User: One target phenylalanine, flanked by tyrosines, is touched by two of the minibinder's helices. The target is a DUF4298 domain-containing protein from Pseudomonadota.

Target: MLSEQRLQQIAKMENILNQAEALMAEMEALQEKWQALQPEMGELFEYYFNGDWREDYAAFDEGEIPAGTPCGVLSEDAVYNLVASQQGIAETWIELAEKVQK

Starting binder: SVPEEIADIGFPLFRKARNEPDATPESIRAVVRRFVRVYNAYNGVIESEEEFEEVVDEAFELVEEALEEEERRRRQ

Predicted structure:
């Protein structure tokens, strides 16, 4: 029969394992979604940096887009914030990968 | 040119930053600098830290001029 202290340690490690496994499953699912969305995000970023976004923004700013048209993509900072957010997340993942792999 | 593209694409963002109540030339320059970093991470056209700082300086000058010109027109 194992001591109570050893059983308490086993219970603690089991709980950590369960939390870590749940987190890893969520991460894998989010990675898959992020990878799958990359081509469409790429189209959006090309539109912003190298496409017609600036011209469409000017039309929006001048009231040339019909009322009721969803155009949050033409806000001053939505696409920029998304690009910056993805870059920041990627930088953190690089740092995490380096820690895990030494 | 890269500074001109940055000033053009980012202008709506920079104007928004200018319109914040505690905006300063320094805070606007910081927004421009961050935009240049994001732009280059995507486009990869700035290859050295020296070139990066030159682009930031030049883009900021263009942005300041454009913001001042817009404000003068608004007063008319």
């Amino acid at each position: 029969m194992l001591s109570e202290q050893r059983l308490q340690q086993i219970a603690k490690m089991e709980n950590i394992l369960n939390q870590a496994e749940a987190l890893m499953a969520e991460m894998e699912a989010l990675q898959e979604k992020w990878q799958a969305l990359q081509p469409e995000m790429g189209e959006l970023f090309e539109y912003y940096f190298n496409g017609d976004w600036r011209e469409d923004y000017a039309a929006f700013d001048e009231g040339e887009i019909p009322a009721g048209t969803p155009c949050g993509v033409l806000s001053e900072d939505a696409v920029y914030n998304l690009v910056a957010s993805q870059q920041g997340i990627a930088e953190t993942w690089i740092e995490l990968a380096e820690k895990v792999q030494k | 040119s890269v500074p001109e593209e940055i000033a053009d694409i980012g202008f709506p963002l920079f104007r928004k930053a200018r319109n914040e109540p505690d905006a300063t030339p320094e805070s606007i320059r910081a927004v421009v600098r961050r935009f240049v970093r994001v732009y280059n991470a995507y486009n990869g056209v700035i290859e050295s830290e020296e070139e990066f700082e030159e682009v930031v300086d030049e883009a900021f000058e263009l942005v300041e001029e454009a913001l001042e010109e817009e404000e003068r027109r608004r007063r008319q």

How do they fit together?

Model: That residue is Phe49. The binder's first and second helices cover it, along with target Tyr48 and Tyr80, while the first also reaches charged residues nearby. All structures and binding effects here are computed, not measured. Each trial mutates the parent, the best binder so far.

User: What is expected from isoleucine 9 to glutamine with phenylalanine 35 to isoleucine?

Model: Binding is likely much impaired, with no reliable pose. In the parent, Ile9 rests on target Tyr48 and Phe49, and Phe35 on Tyr48 and Tyr80. A polar amide and a lost ring could each suit this aromatic patch poorly.

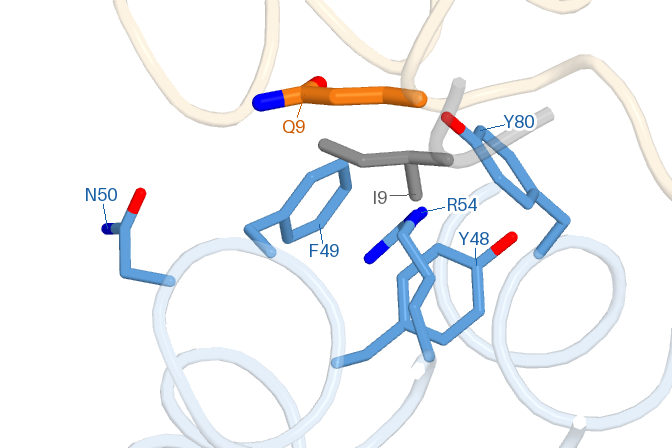
Isoleucine 9 to glutamine near target Tyr48 and Phe49, with the old side chain gray, the new orange and the target blue. These views use one predicted model apiece and draw its polar contacts as dashes; the text goes by what most predictions agree on, which may be fewer bonds.

User: Could arginine 15 to lysine, valine 38 to alanine and tyrosine 39 to tryptophan boost binding?

Model: No, they likely reduce it. Lys15 keeps the charge but loses arginine's hydrogen bond to target Tyr57 and salt bridge to Asp61. Ala38 still touches target Tyr80 and Val83 but leaves Ala84 and Gln87. Trp39 retains the contact with Phe49.

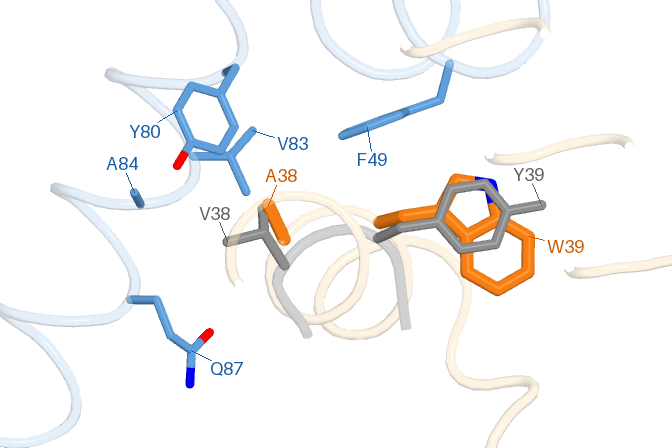
Valine 38 to alanine and tyrosine 39 to tryptophan, with target Phe49, Tyr80 and Gln87.

User: With arginine 37 to histidine and tyrosine 42 to serine, do we lose affinity?

Model: Yes, predicted affinity falls sharply, and the pose becomes uncertain. Arg37 has no stable contact, whereas Tyr42 lies against target Phe45, Glu46 and Phe49 and hydrogen-bonds to Glu46. Losing that ring is the likelier cause.

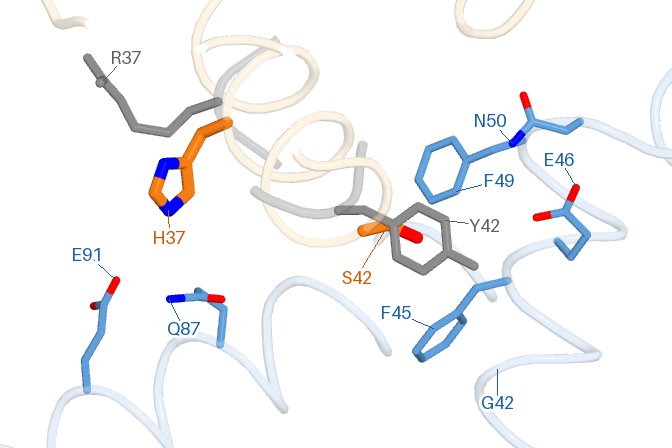
Tyrosine 42 to serine and arginine 37 to histidine, with target Phe45, Glu46 and Phe49.

User: Phenylalanine 35 to threonine with tyrosine 42 to histidine: keep or toss?

Model: Toss; predicted binding is far worse, without a dependable pose. Both replacements are smaller and more polar, probably covering the target's aromatic rings less well.

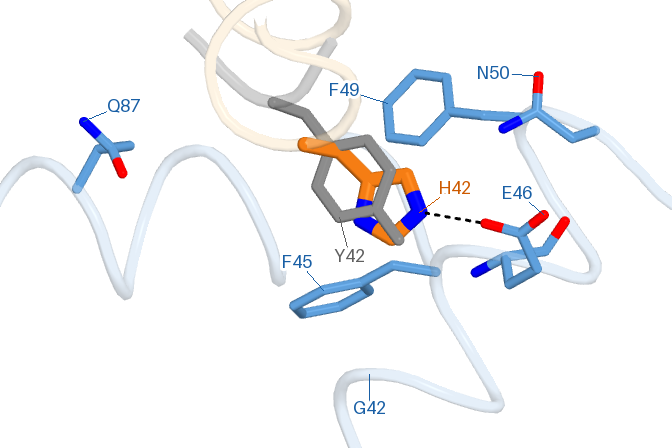
Tyrosine 42 to histidine beside target Phe45, Glu46 and Phe49.

User: Do arginine 15 to aspartate and arginine 34 to valine make the binder less effective?

Model: Yes, far less in the prediction, which settles on no clear pose. Aspartate puts a negative charge where Arg15 pairs with target Asp61, so repulsion is plausible. The parent's Arg34 only grazes target Tyr80 and Ala84.

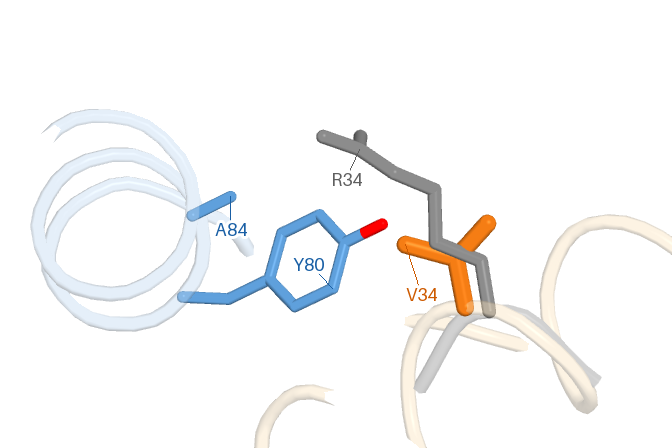
Arginine 34 to valine near target Tyr80 and Ala84.

User: True or false: arginine 15 to asparagine with tyrosine 42 to valine weakens binding.

Model: True, it is predicted to be much weaker. Asn15 loses target Tyr57 and Asp61. Val42 keeps Phe45 and Phe49 and adds Val83, but drops Glu46. Hydrophobic contact alone apparently cannot replace those polar links.

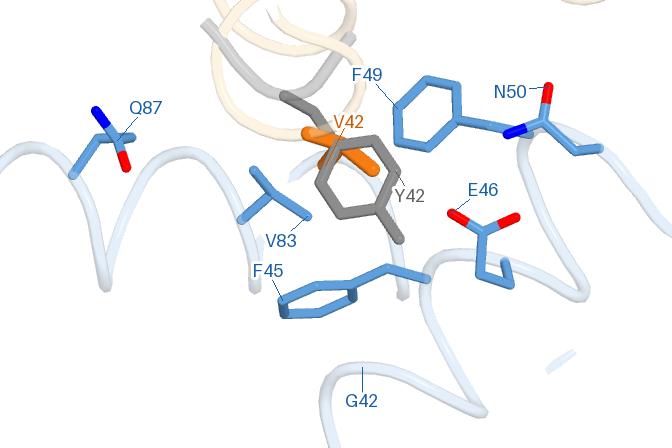
Tyrosine 42 to valine among target Phe45, Glu46, Phe49 and Val83.

User: How should asparagine 43 to leucine compare with the parent?

Model: It likely impairs binding. Asn43 hydrogen-bonds to target Asn50, which leucine, lacking polar side-chain atoms, merely brushes. Binder Arg15 also loses its salt bridge, so the cost may not be purely local.

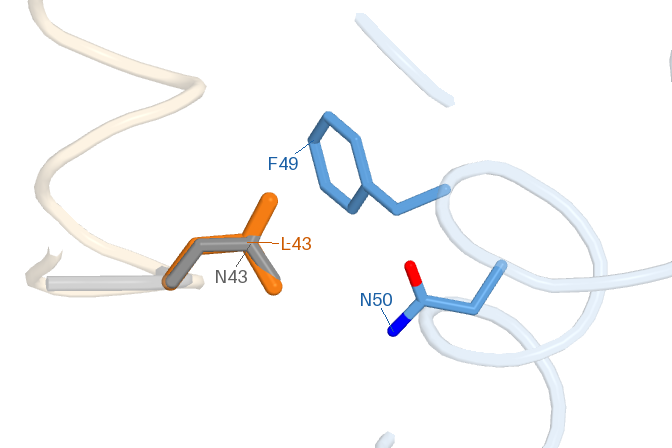
Asparagine 43 to leucine beside target Phe49 and Asn50.

User: Could phenylalanine 11 to tyrosine and leucine 13 to tyrosine strengthen binding?

Model: No, it likely stays level, so the parent stands. Position 11 loses only a glancing touch on target Arg54. Tyr13 meets target Asp77 and Tyr80 as leucine does, suggesting room for a ring but little reward.

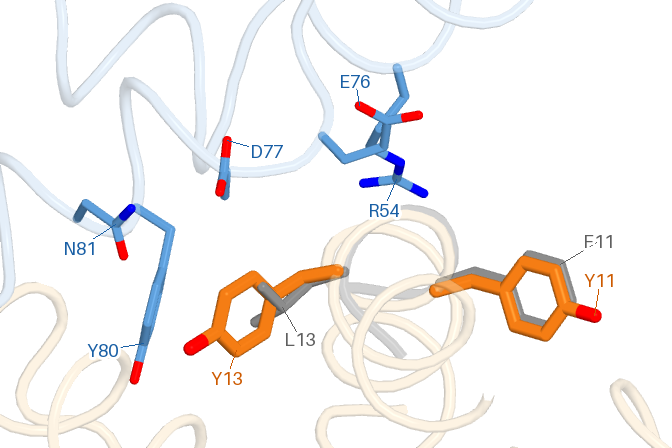
Leucine 13 and phenylalanine 11 to tyrosine, with target Arg54, Asp77 and Tyr80.

User: Does alanine 41 to glycine cost affinity?

Model: No, predicted affinity rises, and this becomes the parent. Either residue just skims target Gln87, while binder Asp8 gains packing against target Arg54. Removing the methyl may let the binder settle differently, but the contacts offer no clear explanation.

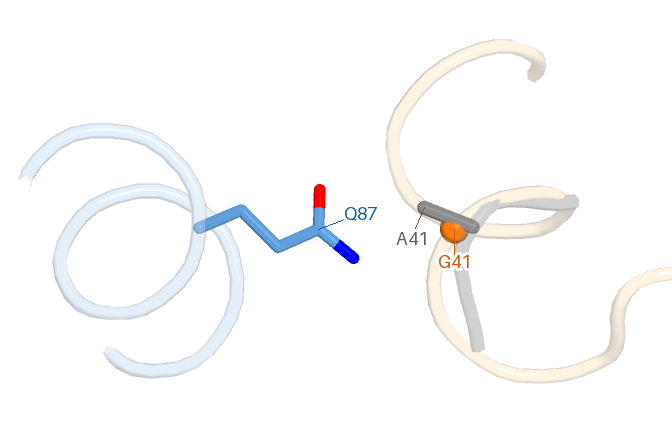
Alanine 41 to glycine near target Gln87.

User: Isoleucine 6 to valine, leucine 13 to valine and asparagine 43 to leucine: keep or toss?

Model: Keep; predicted binding improves, and all three carry forward. Val6 makes no lasting contact, Val13 retains target Asp77 and Tyr80, and Leu43 again gives up the Asn50 bond. Binder Arg34 gains a hydrogen bond to Tyr80, while Tyr42 loses one to Glu46's backbone. Leu43 alone is unfavorable in the earlier parent, so context seems to matter, and no single mutation earns the credit.

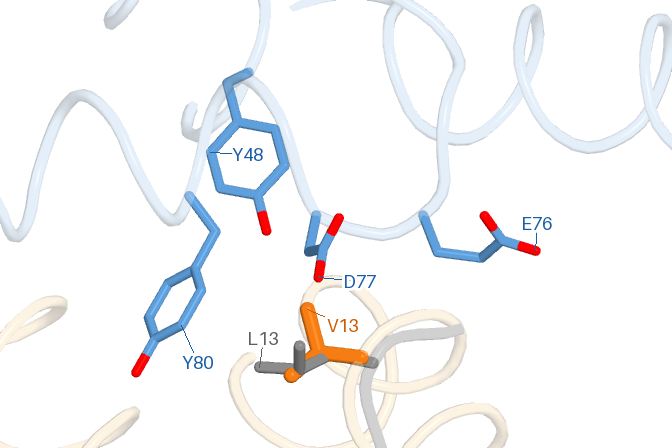
Leucine 13 to valine beside target Asp77 and Tyr80.

User: Do valine 38 to serine and leucine 43 to methionine make binding less effective?

Model: Yes, according to the prediction. Ser38 adds a hydrogen bond to target Gln87 but gives up packing on Val83, Ala84 and Gln87. Met43 lies against Asn50, while binder Arg15's salt bridge and Arg34's hydrogen bond disappear. As with alanine, losing valine's nonpolar bulk may hurt.

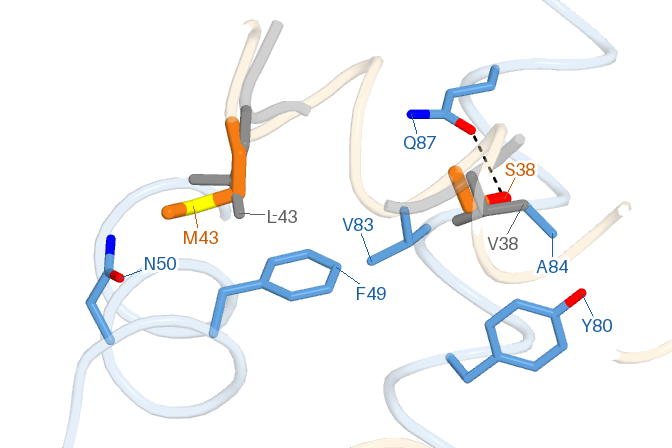
Valine 38 to serine and leucine 43 to methionine, with target Asn50, Val83, Ala84 and Gln87.

User: True or false: proline 12 to leucine makes a weaker binder.

Model: True, far weaker as modelled. Leucine touches the same target Trp53, Tyr57 and Glu76, but binder Ile9 lifts off Tyr48 and Phe49. Proline's compact ring probably lets the first helix sit close.

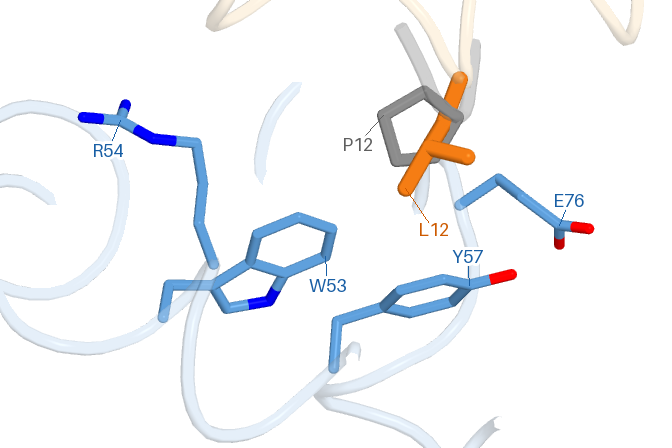
Proline 12 to leucine among target Trp53, Tyr57 and Glu76.

User: What is the outlook for aspartate 8 to serine, phenylalanine 35 to lysine and leucine 43 to methionine?

Model: Binding is likely much impaired. Ser8 loses the backbone hydrogen bond to target Arg54, and Met43 rests on Asn50. Lys35 touches Tyr80 and hydrogen-bonds to Tyr48, but a charge among these rings is probably costly. Binder Arg15's salt bridge also breaks.

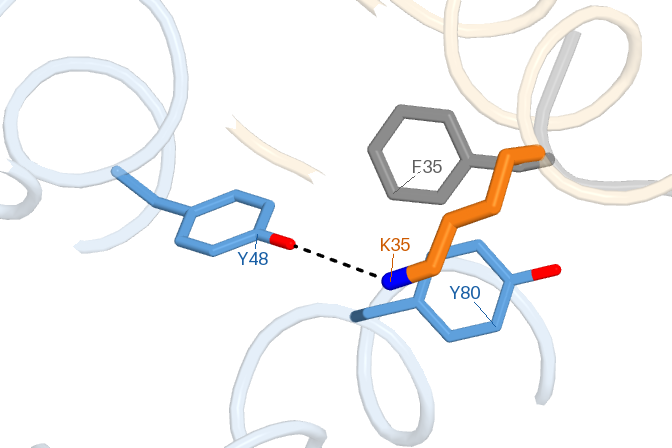
Phenylalanine 35 to lysine beside target Tyr48 and Tyr80.

User: Could isoleucine 28 to valine, valine 31 to alanine and serine 48 to threonine improve binding?

Model: No, it likely holds level, and the parent stays. Positions 28 and 31 in the second helix and 48 in a loop have no persistent target contact before or after. Binder Arg34 loses its bond to target Tyr80 at no evident cost.

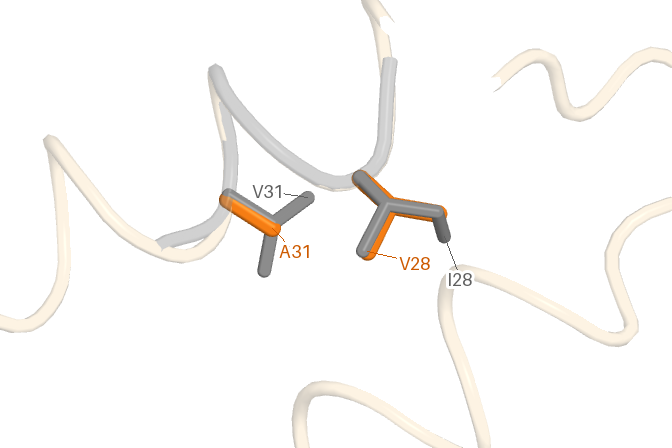
Isoleucine 28 to valine and valine 31 to alanine, with no target residue close enough to draw.

User: If we make proline 12 to tyrosine and arginine 15 to histidine, do we lose affinity?

Model: Yes, expected affinity drops steeply, with no trustworthy pose. Tyrosine may crowd proline's place by target Trp53 and Tyr57, and the shorter, mostly neutral histidine is a poor partner for Asp61.

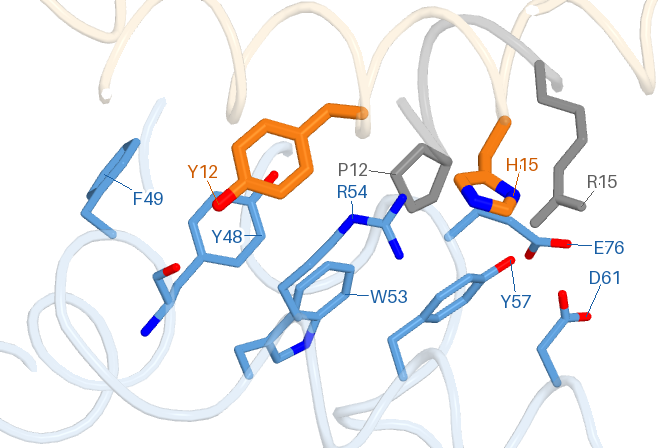
Proline 12 to tyrosine and arginine 15 to histidine, laid onto the parent's pose near target Trp53, Tyr57 and Asp61.

User: Aspartate 8 to tryptophan with leucine 43 to histidine: keep or toss?

Model: Keep; modelled binding improves, giving a new parent. Trp8 preserves the backbone hydrogen bond to target Arg54 and adds packing against it, a familiar pairing of aromatic ring and cation. His43 restores a hydrogen bond to Asn50 and leans on Phe49. Binder Pro12 also reaches Arg54. Either mutation could contribute.

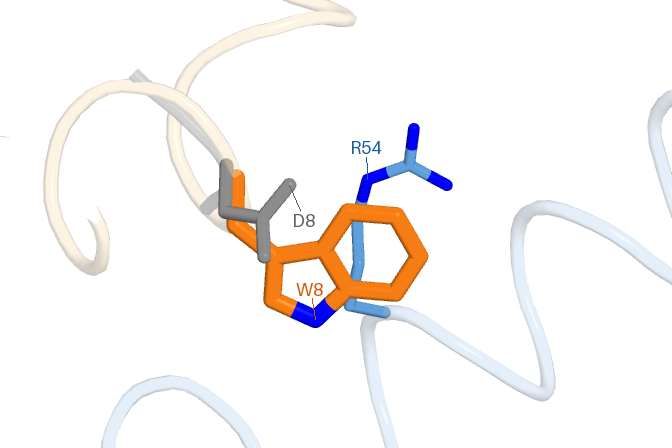
Aspartate 8 to tryptophan beside target Arg54.

User: Do tryptophan 8 to aspartate, valine 31 to alanine and serine 48 to threonine reduce effectiveness?

Model: Yes, computed binding is weaker. Asp8 forms a salt bridge with target Arg54, but packing on that arginine by positions 8 and 12 is lost. The other mutations make no steady contact and appear in an earlier neutral trial, suggesting that tryptophan's packing outweighs the charge pair.

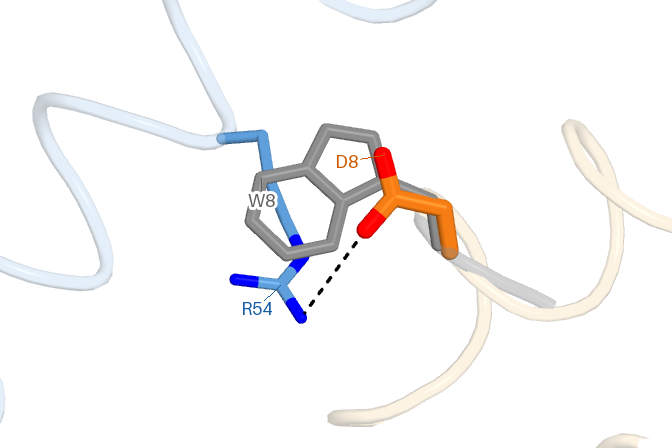
Tryptophan 8 to aspartate beside target Arg54.

User: Which design is best overall?

Model: The one carrying Val6, Trp8, Val13, Gly41 and His43. It is predicted to bind far better than the start, with a confidently modelled interface.

Final binder: SVPEEVAWIGFPVFRKARNEPDATPESIRAVVRRFVRVYNGYHGVIESEEEFEEVVDEAFELVEEALEEEERRRRQ

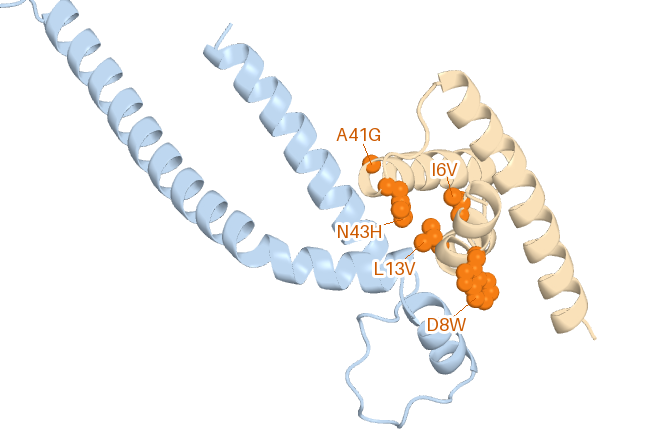
The final complex, with the target pale blue, the binder pale orange and side chains that differ from the start as orange spheres.

User: What does this target want from a binder?

Model: The predictions favor hydrophobic cover for its aromatic patch: binder Ile9 on Tyr48 and Phe49, Phe35 on Tyr48 and Tyr80, Val38 by Tyr80 and Val83, Tyr39 on Phe49, and Tyr42 on Phe45 and Phe49 with a hydrogen bond to Glu46. They favor compact Pro12 against target Trp53 and Tyr57, and Arg15 reaching Tyr57 and Asp61. Binder Lys16 pairs with target Asp77 but is never varied.

Around the edge, they favor Trp8 against target Arg54, Gly41 near Gln87, and possibly His43 for its ring and hydrogen bond to Asn50. Binder position 13 accommodates several sizes.

They argue against enlarging Pro12, replacing Arg15, or putting smaller or more polar side chains at binder positions 9, 35, 38 and 42, although only the proline warning rests on a mutation tried alone.